The target was the lysozyme inhibitor LprI-like N-terminal domain-containing protein from Burkholderiales.

Target sequence: MRGIGFLCGGLLVLTCFGQAQAAIEVKTPPICLSQPRSADCAAQTRRALNERMTHLYHLELQKVMGTYTERRLDHAQNLWRRWANAECEFRNGPPDWPNAAWSTRQDDCLSGMIRRRIAQLDGFLHCSGATCPPK

Starting minibinder sequence: NDFDNVDDIRLDPDQLELAKRVFRSKPNFDQPYDPEDVRRLRRVLGGRLPDDPHAQFRFLFRLLFRYGYRVD

Folding the sequences together gives this model.
């Protein structure tokens, strides 16, 4: 206890990572607390992440509205979505309709892709300096 | 030119609320809006609504932004 053991390294890493993690993380769907491996948990998790990503994407579009960058962001997000879907289809093979196990693997794969995109979009929103997307 | 096509569009409060409700109903990716909503919006907009679902999203966002809509 006593926080005595928390020196520079541990606290600094946790603080920085905590901010990035809060920007990436979304609320755990209630079904995931009782049935964490269920198809419903996977589907609701992907949907929640998609809503968060879409929100961040709209915030960034709004920030650059009416500029060249708006068109580039729009184009990049559309290509990213097509790429993410294709990548997960490559990884998981053809759909096993009506096999819920494939759908769960697909949702889990997309959720991972979306978490990474959320981190990128959040970074663009809070970016400062010469390497940021122009306005 | 994708961003200039909304400047002469005028909406009364009821039409603006319709536009807001439709815009928020399917905000993601290439998911099309409900065909009935699209027909209602096209009528309200005097036929000035693109056919492509993604173009519809951008057009509505631009239009609502002009009316002060902001993402929270």
């Amino acid at each position: 206890m006593r926080g005595i053991g928390f020196l520079c390294g541990g606290l600094l890493v946790l603080t920085c990572f905590g901010q990035a993690q809060a920007a990436i993380e979304v609320k755990t769907p209630p079904i995931c607390l009782s049935q964490p491996r269920s198809a419903d948990c996977a589907a609701q998790t992907r949907r929640a992440l998609n809503e968060r990503m879409t929100h961040l994407y709209h915030l960034e579009l709004q920030k650059v509205m009416g500029t060249y960058t708006e068109r580039r962001l729009d184009h990049a997000q559309n290509l990213w979505r097509r790429w993410a879907n294709a990548e997960c289809e490559f990884r998981n093979g053809p759909p096993d309709w009506p096999n819920a196990a494939w759908s769960t693997r697909q949702d889990d794969c997309l959720s991972g892709m979306i978490r990474r995109r959320i981190a990128q979009l959040d970074g663009f929103l809070h970016c400062s300096g010469a390497t940021c997307p122009p306005k | 030119n994708d961003f200039d096509n909304v400047d002469d569009i005028r909406l009364d409060p009821d039409q603006l609320e319709l536009a807001k409700r439709v815009f928020r109903s399917k905000p993601n990716f290439d998911q099309p809006y409900d065909p009935e909503d699209v027909r209602r919006l096209r009528r309200v907009l005097g036929g000035r609504l693109p056919d492509d679902p993604h173009a519809q999203f951008r057009f509505l966002f631009r239009l609502l932004f002009r009316y002060g809509y902001r993402v929270d």

All structures and outcomes described here were computed predictions, not measurements.

F3E, N28Y, F65L and R70Y: a worse predicted binder than the starting design, which remained the current lead. In that design, binder F65 rested against target M65 and binder R70 against target Q62, while binder N28 only grazed target N50 and binder F3 had no stable contact. The variant could not be placed reliably on the target, so its new contacts were unknown.

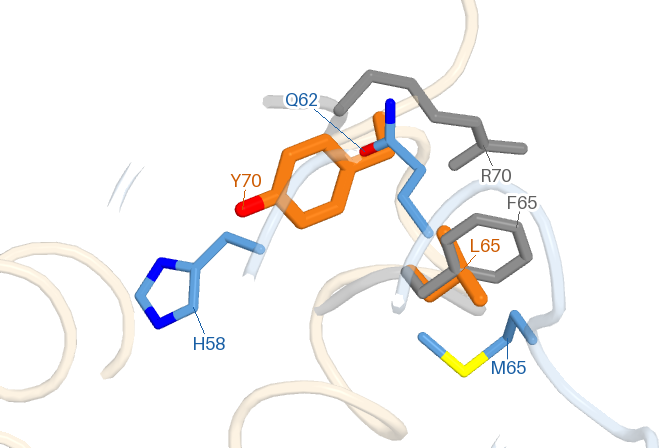
R70Y and F65L overlaid on the earlier pose near target H58, Q62 and M65, with old side chains gray, new ones orange and target residues blue. Here and below, any dashes link polar atoms that lie close in one sampled model; a bond that most other predictions lack is treated as absent in the text.

For the F57R and R70E variant, predicted affinity declined. Binder F57 had packed against target H58 and L61. The substitutions put a charge at that aromatic contact and reversed another beside target Q62. Either might have mattered, but no dependable pose emerged to distinguish them.

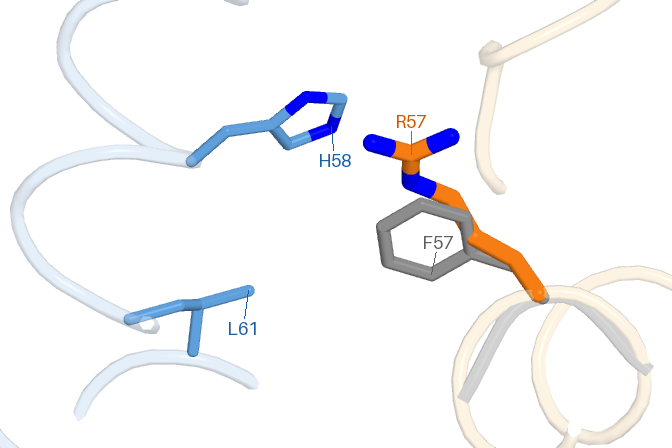
F57R overlaid on the earlier pose, with target H58 and L61.

R58Y, F65G, R70S and V71R were examined together, and modelled binding was diminished. Binder R58 had formed a salt bridge with target D74, and binder V71 had nestled against target H58, L59 and Q62. Tyrosine cannot keep that bridge, and glycine leaves no side chain to cover target M65. These were plausible costs, though the variant's position was unresolved.

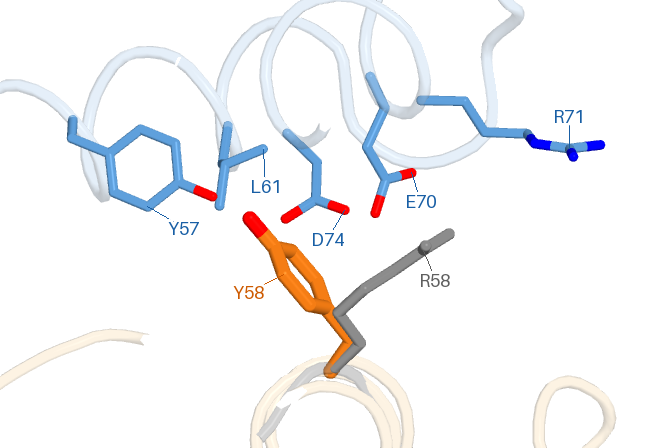
R58Y overlaid on the earlier pose, with target Y57, L61, E70, R71 and D74.

Binding after N28Y, D30V, F57T and F65N was predicted to be reduced. Binder N28 and D30 had made little or no contact, whereas the phenylalanines, both on binder helix 4, had covered target H58, L61 and M65. Smaller polar side chains may have covered that surface poorly, but there was no reliable complex to confirm it.

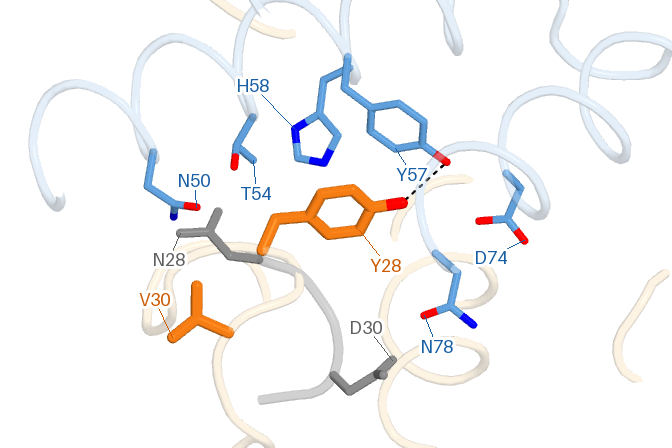
N28Y and D30V, with target N50, T54, Y57, H58, D74 and N78.

The F3A, F29T, F65W and V71Q variant was predicted to engage the target less strongly than the current lead. Binder F29 had reached from a loop to target N50, M53 and R81, a span that threonine would struggle to match. The side chains facing target M65 and L59 changed too, and without a settled pose the cause stayed open.

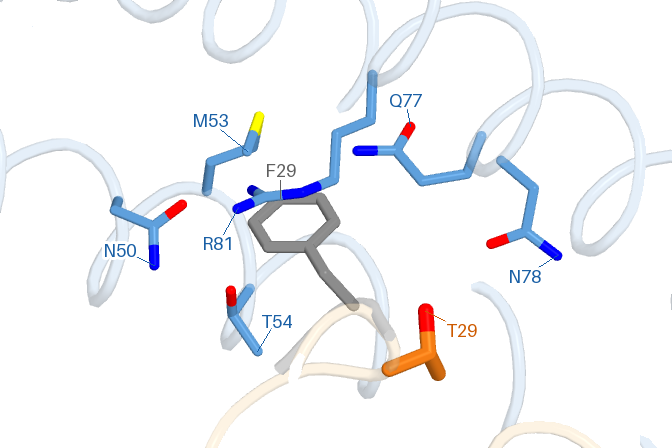
F29T overlaid on the earlier pose, with target N50, M53, T54 and R81.

Once F29Y, H54D and F57Y were made, the binder was expected to grip about as tightly as the current lead. Binder Y29 lay against target T54, Y57, Q77 and R81, and its neighbour N28 gained a hydrogen bond to target N50. Binder position 54 traded hydrogen bonds to target D74 and N78 for a salt bridge with target R81. Binder Y57 hydrogen-bonded to target H58 but no longer reached L61. Gains and losses may have cancelled, and the substitutions were not kept.

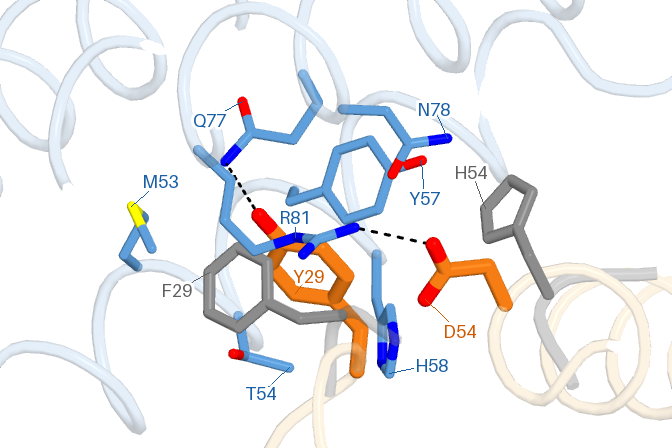
F29Y and H54D, with target T54, Y57, Q77, N78 and R81.

R70G and D72K: a worse binder, by prediction. In the binder's C-terminal loop, glycine removed the side chain that had leaned on target Q62, and lysine reversed a charge that had just brushed target H55 and L59. Lost packing or a floppier tail could have contributed, although no trustworthy arrangement was obtained.

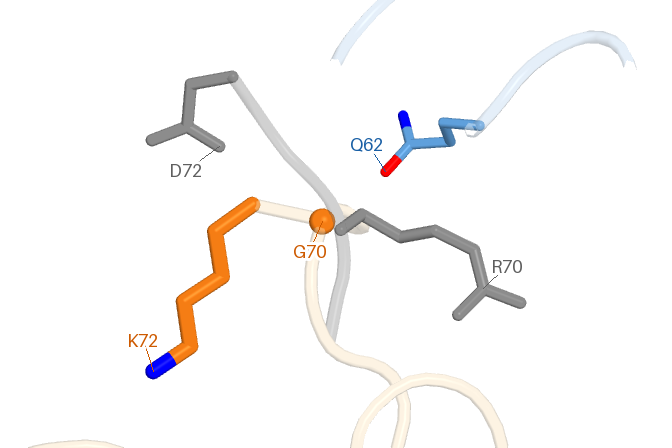
D72K and R70G overlaid on the earlier pose, with target Q62.

For the P27A, F29V, H54S and D72H variant, computed affinity fell. Binder P27 and D72 had been marginal to the interface. The likelier costs were losing the ring at binder position 29 and shortening binder H54, which had hydrogen-bonded to target D74 and N78. The new contacts could not be established.

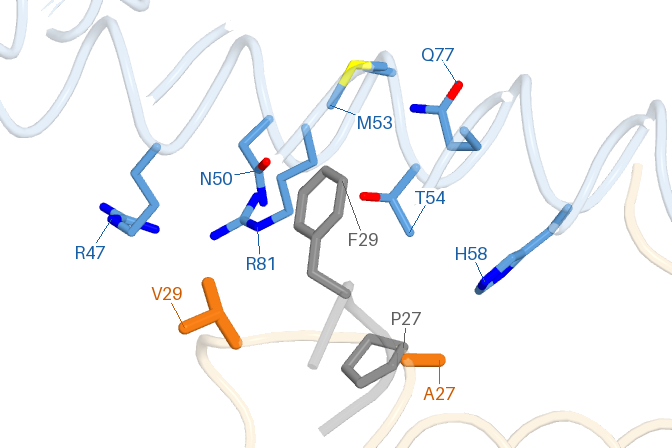
F29V and P27A overlaid on the earlier pose, with target N50, M53, T54, H58 and R81.

F29Y and F57H were examined as a pair. Predicted binding was enhanced, and this variant became the current lead. Where binder F29 had met target N50, M53 and R81, Y29 packed against target T54, Y57, Q77 and R81, with a hydrogen bond to Q77 and a backbone hydrogen bond with T54. Tyrosine plausibly suited this partly polar site because it adds a hydroxyl while keeping the ring.

Elsewhere, binder F23 and P27 settled against target H58 and E51, respectively, and binder N28 hydrogen-bonded to target N50. Binder H57 had no lasting contact and binder R70 eased away from target Q62, so their earlier packing appeared dispensable here. Neither substitution was tested alone.

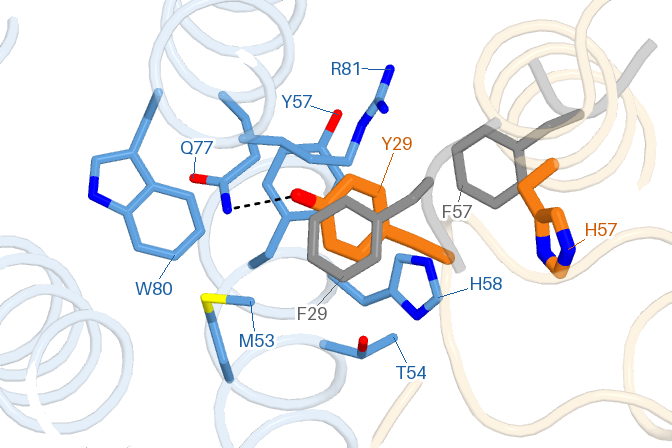
F29Y and F57H, with target T54, Y57, H58, Q77 and R81.

Binding after F23D, Y29M and V71S was predicted to be sharply reduced. The substitutions removed the binder's ring against target H58, its tyrosine bonded to target T54 and Q77, and its nonpolar contact with target L59. Any of these could have hurt, and the variant had no well-defined position on the target.

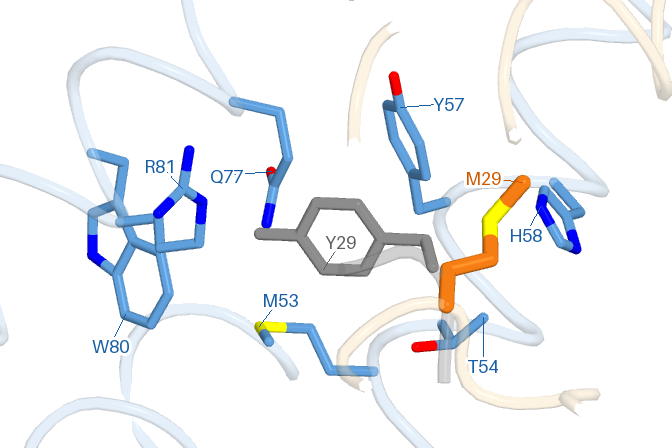
Y29M overlaid on the earlier pose, with target T54, Y57, Q77 and R81.

The Y33P, F61Y and R70D variant engaged the target far less strongly than the current lead in the predictions. Binder F61 had sat among target H58, L61, Q62 and M65, where an added hydroxyl might have been hard to accommodate. Binder Y33 and R70 had little or no contact, but proline could have reshaped a loop and aspartate reversed a charge. No credible pose separated these possibilities.

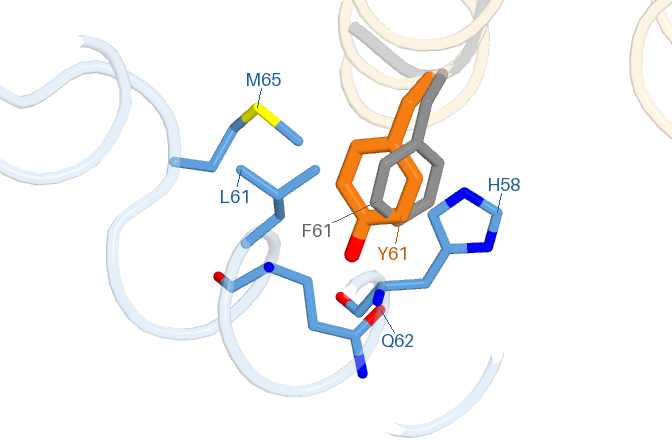
F61Y overlaid on the earlier pose, with target H58, L61, Q62 and M65.

With F65Y and D72L in place, the binder was expected to grip much more loosely than the current lead. Binder F65 had packed against target Q62 and M65, while binder D72 only skimmed target H55. A more polar ring may have suited the methionine poorly, but the binding geometry was uncertain and the leucine could not be excluded as a cause.

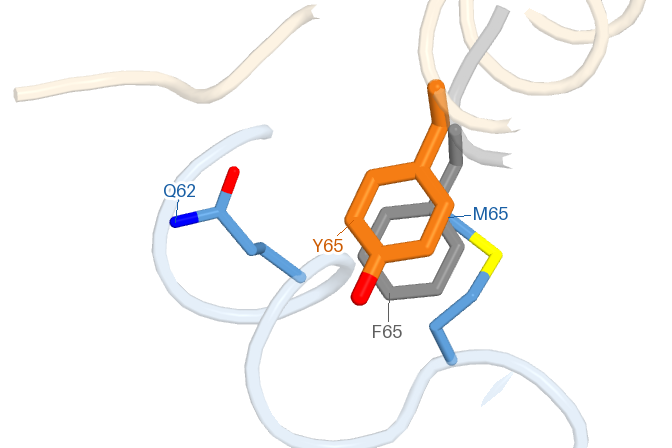
F65Y, with target Q62 and M65.

P27R, F61Y and V71F: a far worse predicted binder. Binder P27 had touched target E51, and binder V71 had touched target L59 while making a backbone hydrogen bond with Q62. Every replacement was bulkier, and no reliable placement was found. F61Y had again accompanied a large loss, suggesting a preference for phenylalanine without proving it.

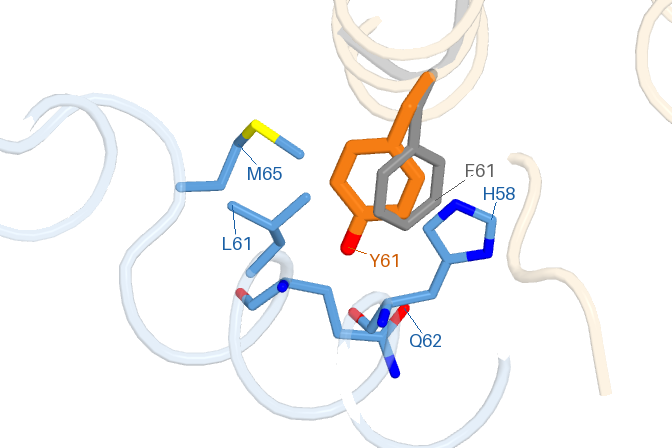
F61Y overlaid on the earlier pose, beside target H58, L61, Q62 and M65.

For the F3Y, A19I and F59A variant, predicted affinity improved greatly, and all three substitutions entered the current lead. On binder helix 1, position 3 went from no stable contact to packing against target D74. Binder R58 also gained packing against target Y57 and L61, a role that arginine's long hydrocarbon stem can fill. Binder positions 19 and 59, on helices 2 and 4, had no steady target contact before or after. They may have adjusted how the helices sat together, so the gain could not be assigned to Y3 alone.

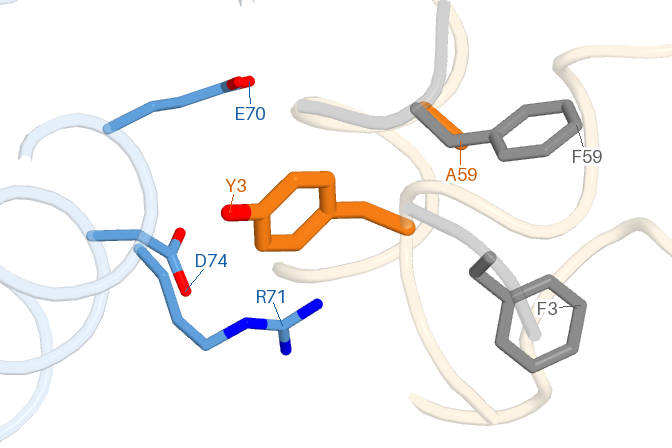
F3Y and F59A, with target E70, R71 and D74.

K26N, R40A and D72Q were examined next, and modelled binding was diminished. Binder positions 26 and 40 had no persistent contact in either form, and binder Q72 kept the backbone hydrogen bond with target H55 that D72 made in the current lead. Binder F23 and P27 lost their packing, and N28 exchanged its hydrogen bond to target N50 for backbone bonds with target N50 and T54. Binder V71 gained packing against target Q62. The contacts at the substituted positions did not explain the decline.

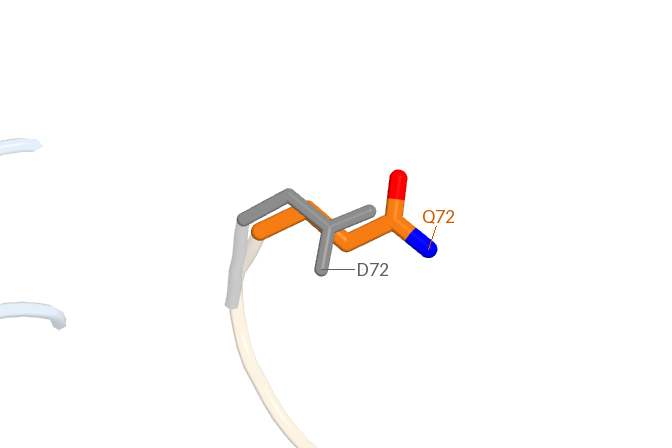
D72Q, with no target residue near enough to be drawn.

Binding after L16V, Q31E, V71L and D72Q was predicted to be improved, and this variant became the current lead. Binder L71 kept valine's contact with target H58 and its backbone hydrogen bond with Q62, but gave up target H55 and L59. Binder Q72 retained the backbone bond with target H55, and binder positions 16 and 31 still made no stable contact. Binder D30, next to the new E31, went from packing against target R81 to forming a salt bridge with it, a possible source of the gain. D72Q had now appeared in both a loss and a gain, leaving its own effect unclear.

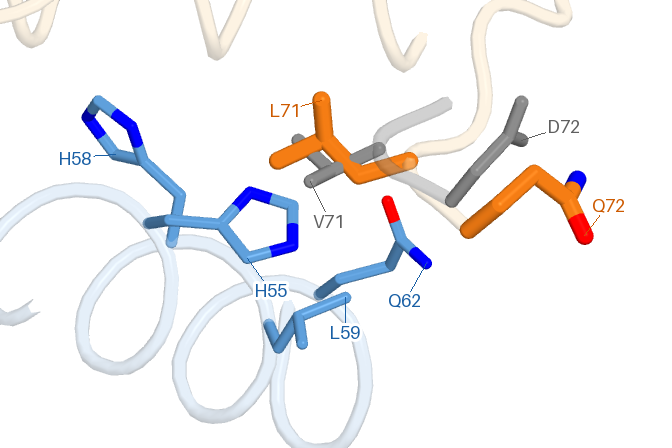
V71L and D72Q, with target H55, H58, L59 and Q62.

The R70Y and L71H variant was computed to engage the target far less strongly than the current lead. Binder Y70 kept the packing against target Q62 and added a backbone hydrogen bond. Binder H71, however, lost leucine's contact with target H58 and its backbone bond with Q62, suggesting that a nonpolar side chain seated the tail better. Farther away, binder D30 lost its salt bridge, and binder R58 shifted its packing from target Y57 and L61 to D74.

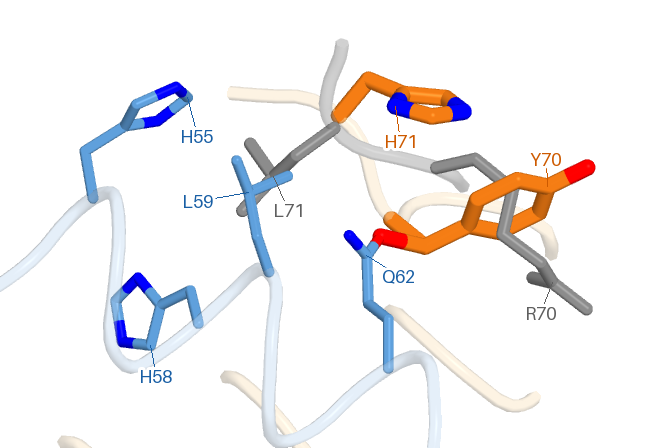
L71H and R70Y, with target H55, H58, L59 and Q62.

Once R58E and R70S were made, the expected grip was far looser than that of the current lead. Binder R58 had formed salt bridges with target E70 and D74 while lying across target Y57 and L61. Glutamate would probably be repelled by those acidic residues. Serine also shortened the side chain facing target Q62, and no firm pose was available to separate the effects.

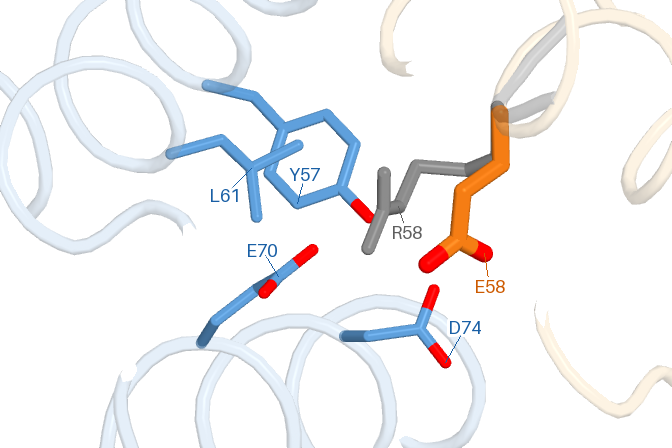
R58E overlaid on the earlier pose, with target Y57, L61, E70 and D74.

Y3F, I19A, Y29F and L71I: a much worse binder in the predictions. Binder F29 still touched target T54 and Y57, but lacked tyrosine's hydrogen bonds and its packing against target Q77 and R81. Binder R58 again moved from target Y57 and L61 to D74, and binder R70 lost its packing against target Q62. Binder position 19 remained without steady contact. Binder F3 added contact with target E70, and binder I71 with target H55, L59 and Q62, so broader packing did not ensure a better result. The outcome fitted an important role for the binder's Y29 hydroxyl without isolating it.

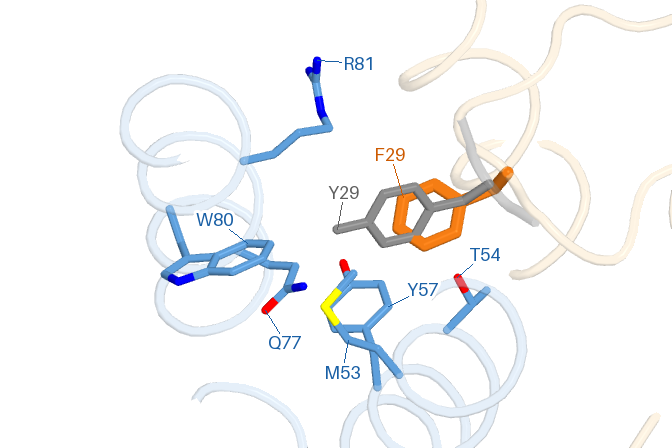
Y29F, with target T54, Y57, Q77 and R81.

The best design overall carried F3Y, L16V, A19I, F29Y, Q31E, F57H, F59A, V71L and D72Q. It was predicted to bind far better than the starting design, and its interface was modelled with confidence.

Final sequence: NDYDNVDDIRLDPDQVELIKRVFRSKPNYDEPYDPEDVRRLRRVLGGRLPDDPHAQHRALFRLLFRYGYRLQ

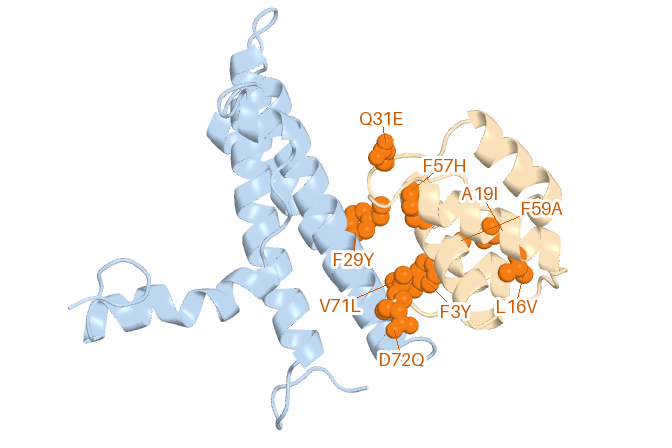
The whole final complex, with the target pale blue, the binder pale orange and side chains that differ from the start as orange spheres.

The predictions favored a binder that combined aromatic packing with well-placed polar groups. In the central loop, that meant tyrosine at binder position 29, against target T54, Y57, Q77 and R81. It was flanked by binder N28, hydrogen-bonding to target N50, and acidic D30, pairing with target R81. On helix 4, binder R58 and R62 supplied positive charge for the target's acidic E70 and D74 patch, while binder F61 and F65 laid nonpolar rings over target Q62 and M65. Binder Y3 and F23 added rings against target D74 and H58, respectively. The favored tail had binder R70 against target Q62, an aliphatic side chain at binder position 71, and backbone hydrogen bonds with target Q62 and H55.

The predictions disfavored variants that removed the ring at binder position 29, took the positive charge from 58, replaced F61, F65 or R70, or put a polar or aromatic residue at 71. Because substitutions always came in groups, each of these preferences remained an inference.